A surface that mixes arginines with an exposed tryptophan poses a double problem: a binder must accommodate positive charge while covering nonpolar atoms close by. The head-tail adaptor protein presented such a site to a helical minibinder of 83 residues. All structures and changes in binding described here were computed, and none was checked by experiment.

Target sequence: MSRPRLNRLLVLEEAVRVADGAGGHRLDWQAKGEVWAEVTAGSGSERAGEFVTLASVPFTIVVRAAPVGAARRPRPEQRFREGARIFRILAVAERDREGHYLSCFAREEVVA

Starting binder sequence: SEEERQKILKKLRKFLKKQSKYMSEDEIEDLYLEIEDTSRNAAENGIKDKAEKSFVKFFKDYVSDKKKRKEFKKLLKELLAAQ

Co-folded model of the target and the binder:
């Protein structure tokens, strides 16, 4: 495995369910920290192509493996934010045998 | 140069290890390793400014001493400029 180029600054966010005052719930997204990442389009079950939908675009986002339990260690169901861009994390796996990096399999939420 | 970067990284690591009153050894190592990794890309457009701001913000959340914050910022700026 080549060394990732951690050249994008992302905010890791976690959803918190809060009561909306009307008997229902909404999600508040709370920042867990900033992480440096390599962001690459594609991978997974969907690939970029001439018919890629705007609703969901696959990405692989590589970050350093913060210690287990650390606030900045990504988990499934969290998201990365880069300005207005949102990347929902679907799965996380170790990228290298030594466990220095994590591959976050994500989908960008693109809204018209 | 890589030689300059490595010299400054050694100084930074020694400085961070002295912050054990404010940060655990795991937190110190985690911060050091992310700075080391990110600094490899400092020549890329926009990275120096973002890295300086992001890491200084992170350090300030742990370390309240203004002199230590100032020294961290100085070492970080030197590191990012050494590319």

The binder's second helix set Asp30, Glu34, Glu36 and Asp37 against the target's Arg3, Arg64 and Arg72, while its third helix lay over the target's strand residues Leu9 and Trp36. Each step altered the best design so far, called the reference, and was compared with it.

The first step, Thr38→Val + Phe58→His, ranked better than the start. Valine kept threonine's contact with the target's Trp36, and histidine, like phenylalanine, lay against the target's Arg72. Trading a hydroxyl for a methyl may suit the nonpolar indole, but the gain could not be assigned to either substitution alone. Both passed into the new reference.

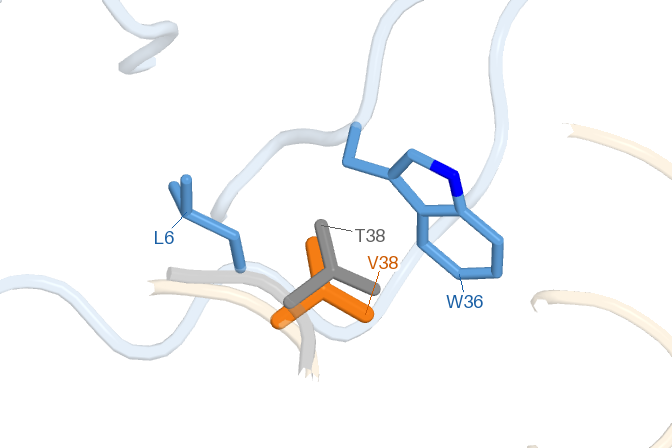
Thr38→Val near the target's Leu6 and Trp36, with the old side chain gray, the new one orange and target residues blue. These views use one predicted model apiece and draw its polar contacts as dashes; a bond that most other predictions lack is treated as absent in the text.

With His58→Asp, predicted affinity was far lower. The short carboxylate found no lasting partner where the ring had met the target's Arg72. The binder also shifted, losing its contacts with the target's Pro67 through Asp30 and Leu9 through Ser54.

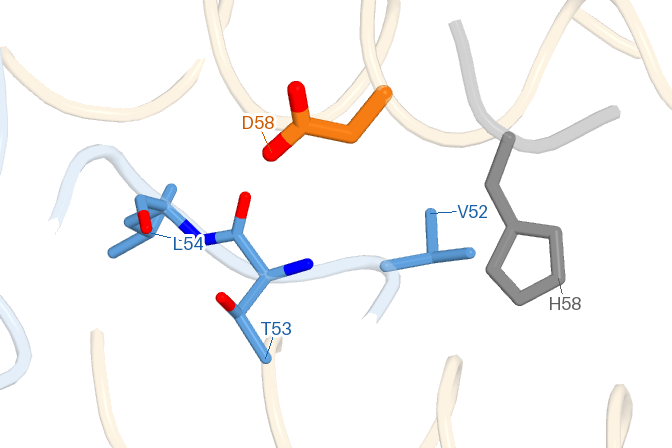
His58→Asp with the target's Val52, Thr53 and Leu54, the old binder overlaid on the new pose.

Phe55→Val, in the third helix, ranked far worse. Phenylalanine had rested on the target's Trp36, which valine no longer reliably reached. Binder Glu34 lost its hydrogen bond to that tryptophan's backbone, and binder Asp37 its bonds to the target's Arg64 and Tyr101, suggesting that the large ring helped seat the neighboring helix too.

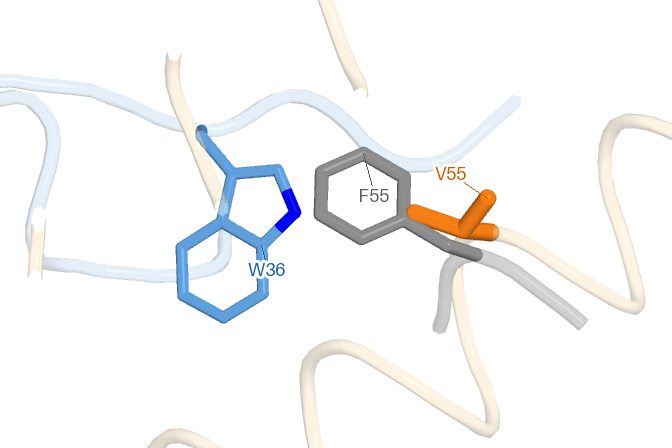
Phe55→Val beside the target's Trp36.

His58→Glu gave a much lower predicted affinity. Glutamate did form a salt bridge with the target's Arg72, but other contacts disappeared, including that of binder Asp30 with the target's Pro67. Since both acids fared poorly, a flat ring against the arginine probably served this position better than an opposite charge.

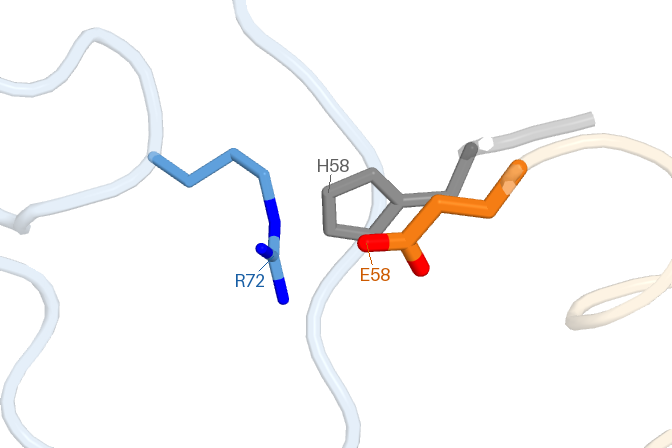
His58→Glu beside the target's Arg72.

The pair Arg40→Tyr + Phe55→Val ranked far below the reference. Tyrosine stayed against the target's Arg3 and removed a close approach of like charges, but valine again lost hold of the target's Trp36. Phe55→Val alone had been costly enough to explain the result, leaving the tyrosine's effect unknown.

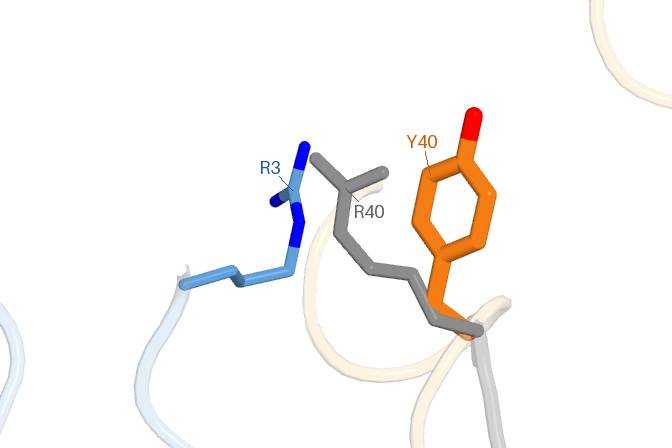
Arg40→Tyr beside the target's Arg3.

Asn41→Asp left the ranking essentially unchanged and was not kept. In the second helix, asparagine's contact with the target's Arg5 became a salt bridge. Such pairs can yield little when water already solvates both charges well, which may have applied here.

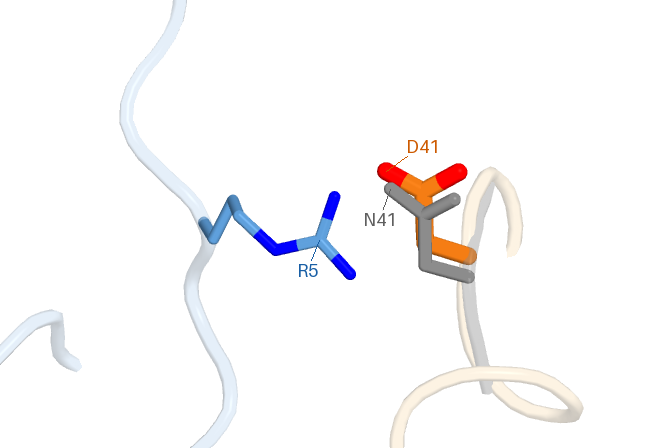
Asn41→Asp beside the target's Arg5.

Predicted affinity fell sharply with Glu36→Asp + Ser54→Ile. The shorter acid lost the salt bridge to the target's Arg3. Isoleucine still touched the target's Leu9 and Trp36 but lacked the hydroxyl with which serine had hydrogen-bonded to the target's Glu34 and Trp36. Either loss could have been responsible.

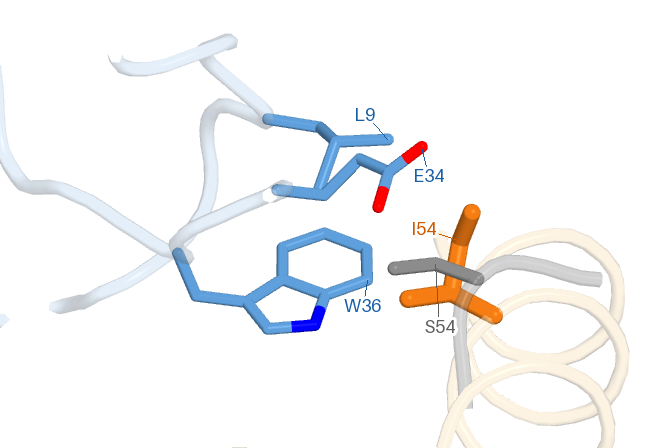
Ser54→Ile among the target's Leu9, Glu34 and Trp36.

Asp37→Ala ranked far worse, and the variant could not be placed confidently on the target. From the second helix, aspartate had paired with the target's Arg3 and Arg64, hydrogen-bonded to Tyr101 and touched Leu6. A methyl group can supply none of those polar bonds, so this carboxylate was probably an anchor.

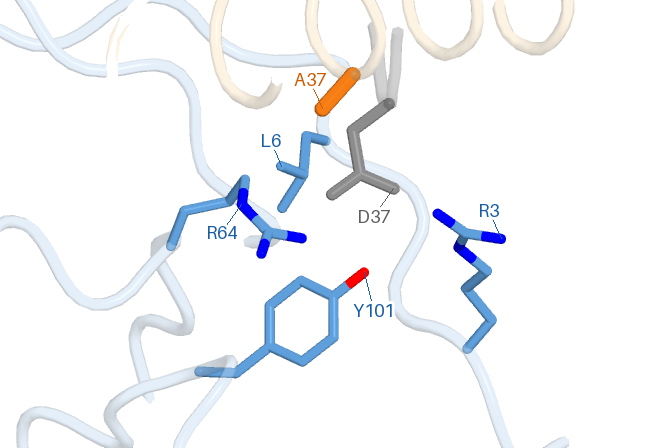
Asp37→Ala with the target's Arg3, Leu6, Arg64 and Tyr101, the variant overlaid on the earlier pose.

For Arg40→Glu + Ser54→Asp, the ranking was much worse, with no dependable model of the complex. Reversing the charge beside the target's Arg3 might seem helpful, but the other substitution put an acid where serine had bonded to the target's own Glu34. Repulsion there was a plausible, unproven cause.

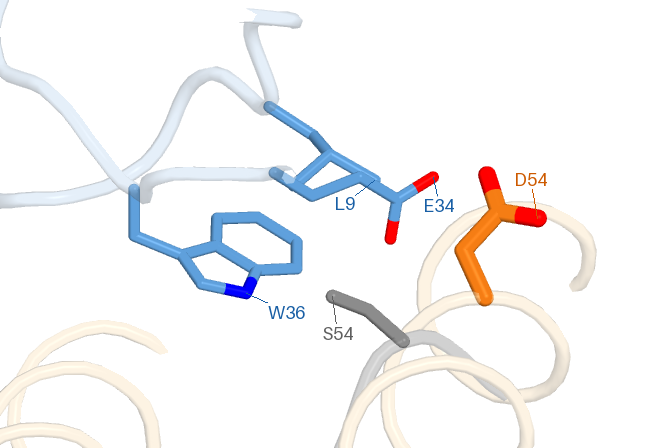
Ser54→Asp with the target's Leu9, Glu34 and Trp36, the variant overlaid on the earlier pose.

Asp26→Met + Asn41→Asp made no appreciable difference to predicted affinity, so the reference stood. Methionine touched the target's Pro67 as aspartate had. This time binder Asp41 made no persistent contact, a hint that its earlier bridge to the target's Arg5 was marginal.

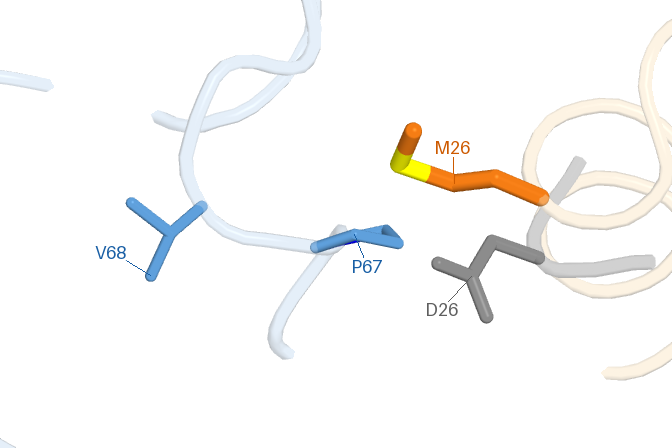
Asp26→Met near the target's Pro67 and Val68.

Glu34→Phe + Ala51→Thr ranked far worse and left the binder's placement uncertain. Both original residues had lain against the target's Trp36, and glutamate had also hydrogen-bonded to its backbone. Phenylalanine cannot make that bond, and branched threonine may have crowded the indole, though the two effects were not separated.

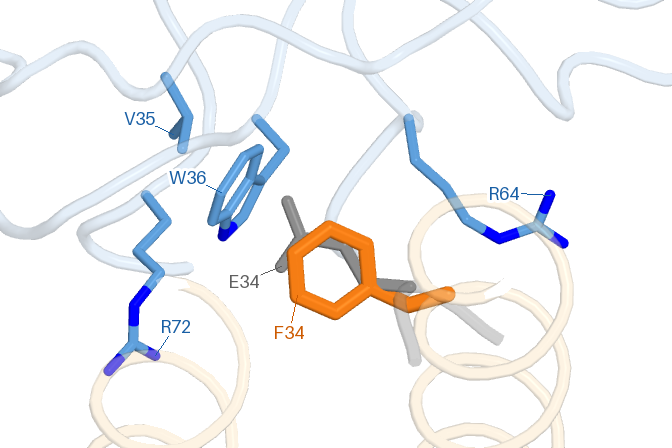
Binder Glu34→Phe among the target's Val35, Trp36, Arg64 and Arg72.

Asp30→Tyr raised the predicted affinity. Aspartate, in the second helix, had touched only Ala66 and Pro67 of a target loop. Tyrosine kept those contacts and extended to the target's Arg64, Ala65 and Arg72. An aromatic ring can lie against both proline and arginine, so broader packing probably explained the gain. This variant became the reference.

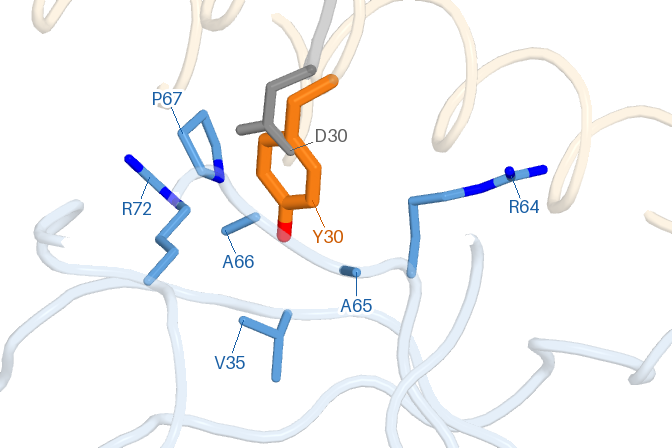
Asp30→Tyr with the target's Val35, Arg64, Ala65, Ala66, Pro67 and Arg72.

Tyr30→Lys + Ala51→Met ranked worse than this new reference. Lysine retained only the contact with the target's Pro67 and brought positive charge toward an arginine-rich patch. Methionine still met the target's Trp36, but binder Ser54 lost its hydrogen bond to that residue, so both substitutions may have contributed.

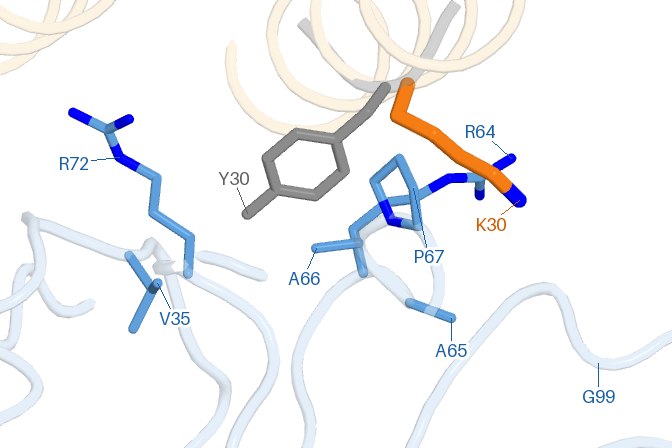
Tyr30→Lys with the target's Val35, Arg64, Ala65, Ala66, Pro67, Arg72 and Gly99.

Lower predicted affinity followed Tyr30→Met + Arg40→Trp. Methionine reached the target's Arg64, Ala66 and Pro67 but missed Ala65 and Arg72, consistent with a flexible chain covering less than a ring. Tryptophan lay against the target's Arg3, whose salt bridge with binder Glu36 gave way to a backbone hydrogen bond, offering another possible cause.

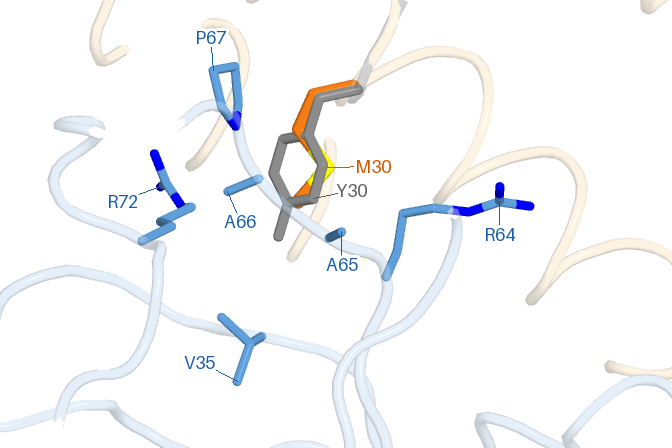
Tyr30→Met with the target's Val35, Arg64, Ala65, Ala66, Pro67 and Arg72.

Arg40→His + Glu44→Leu ranked about level with the reference and was set aside. Histidine replaced the like-charge encounter with a hydrogen bond to the target's Arg3, while leucine gave up glutamate's salt bridge to the target's Arg5. The effects may have canceled, or both may have been small.

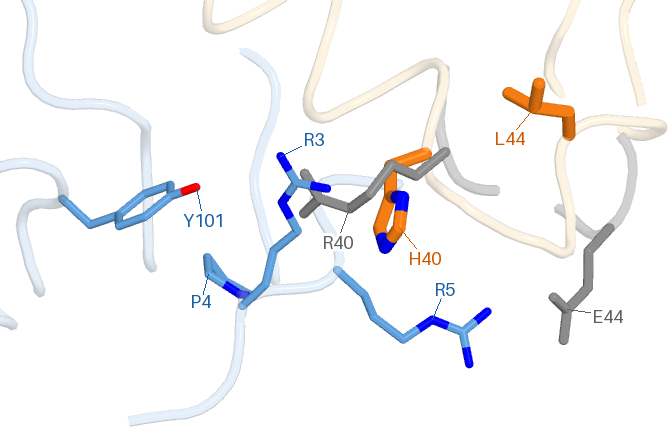
Arg40→His + Glu44→Leu near the target's Arg3, Pro4, Arg5 and Tyr101.

With Glu34→Met + Phe55→Arg, the design ranked far worse. Methionine touched the target's Trp36 and Arg64 but lost glutamate's bond to the Trp36 backbone. Arginine still met that tryptophan and newly bonded to the backbone of the target's Leu6. The binder moved, however, drawing Tyr30 away from the target's Arg64 and Ala65; the new contacts apparently could not replace the original fit.

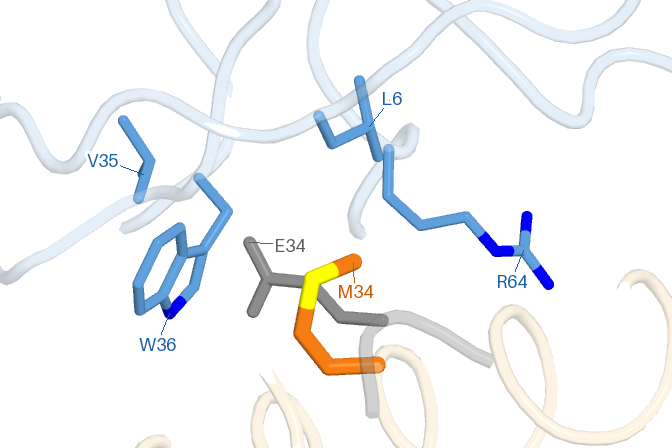
Binder Glu34→Met among the target's Leu6, Val35, Trp36 and Arg64.

Lys50→Tyr had no clear effect on predicted affinity and was not adopted. Lysine, in the third helix, had lain against the target's Leu9 and Trp36, which tyrosine only grazed. That contact therefore seemed to contribute little.

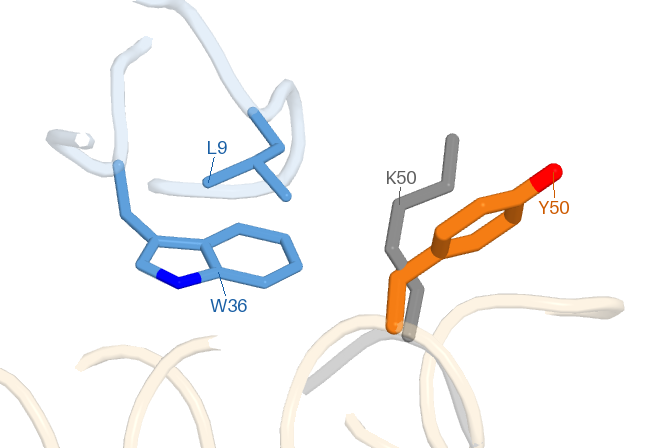
Lys50→Tyr near the target's Leu9 and Trp36.

Asp26→Ser + Lys50→Gln ranked much the same as the reference, which was retained. Serine preserved the contact with the target's Pro67, and glutamine those with its Leu9 and Trp36. Neither original charge appeared necessary.

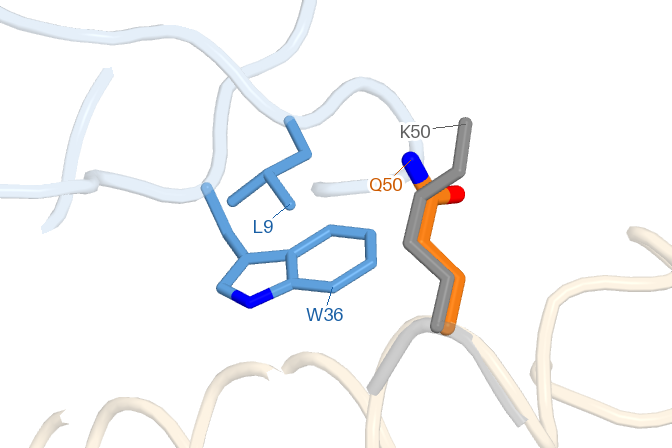
Lys50→Gln near the target's Leu9 and Trp36.

The best design overall carried Asp30→Tyr + Thr38→Val + Phe58→His. It ranked far better than the start, and its interface was modeled with confidence.

Final binder sequence: SEEERQKILKKLRKFLKKQSKYMSEDEIEYLYLEIEDVSRNAAENGIKDKAEKSFVKHFKDYVSDKKKRKEFKKLLKELLAAQ

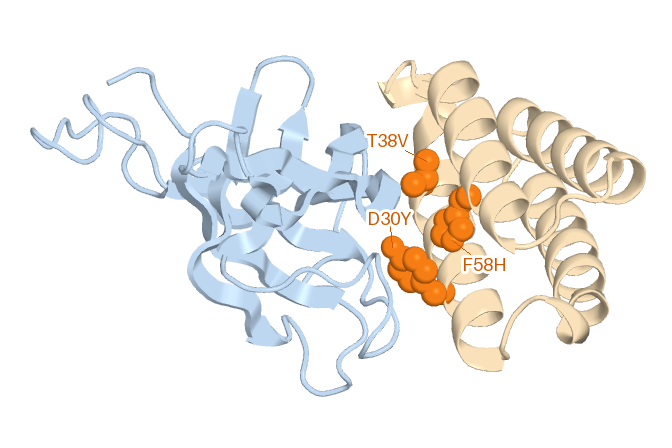
The final complex, with the target pale blue, the binder pale orange and side chains that differ from the start as orange spheres.

For this target, the predictions favored a binder with an aspartate at position 37 to engage the target's Arg64 and Tyr101, a phenylalanine at 55 against its Trp36, and a tyrosine at 30 across the loop around its Pro67. They favored a ring at 58 against the target's Arg72, with histidine there and valine at 38 supported as a pair. Evidence from combined substitutions also argued for keeping binder Glu34 and Ser54 as hydrogen-bonding partners of the target's Trp36, Ala51 small beside it, and Glu36 long enough to reach the target's Arg3. Binder positions 26, 41 and 50 tolerated the replacements tried. The changes to avoid were shrinking the side chain at 37 or 55 and placing an acid at 58: even on this arginine-rich surface, extra salt bridges brought no predicted gain, whereas broader aromatic packing did.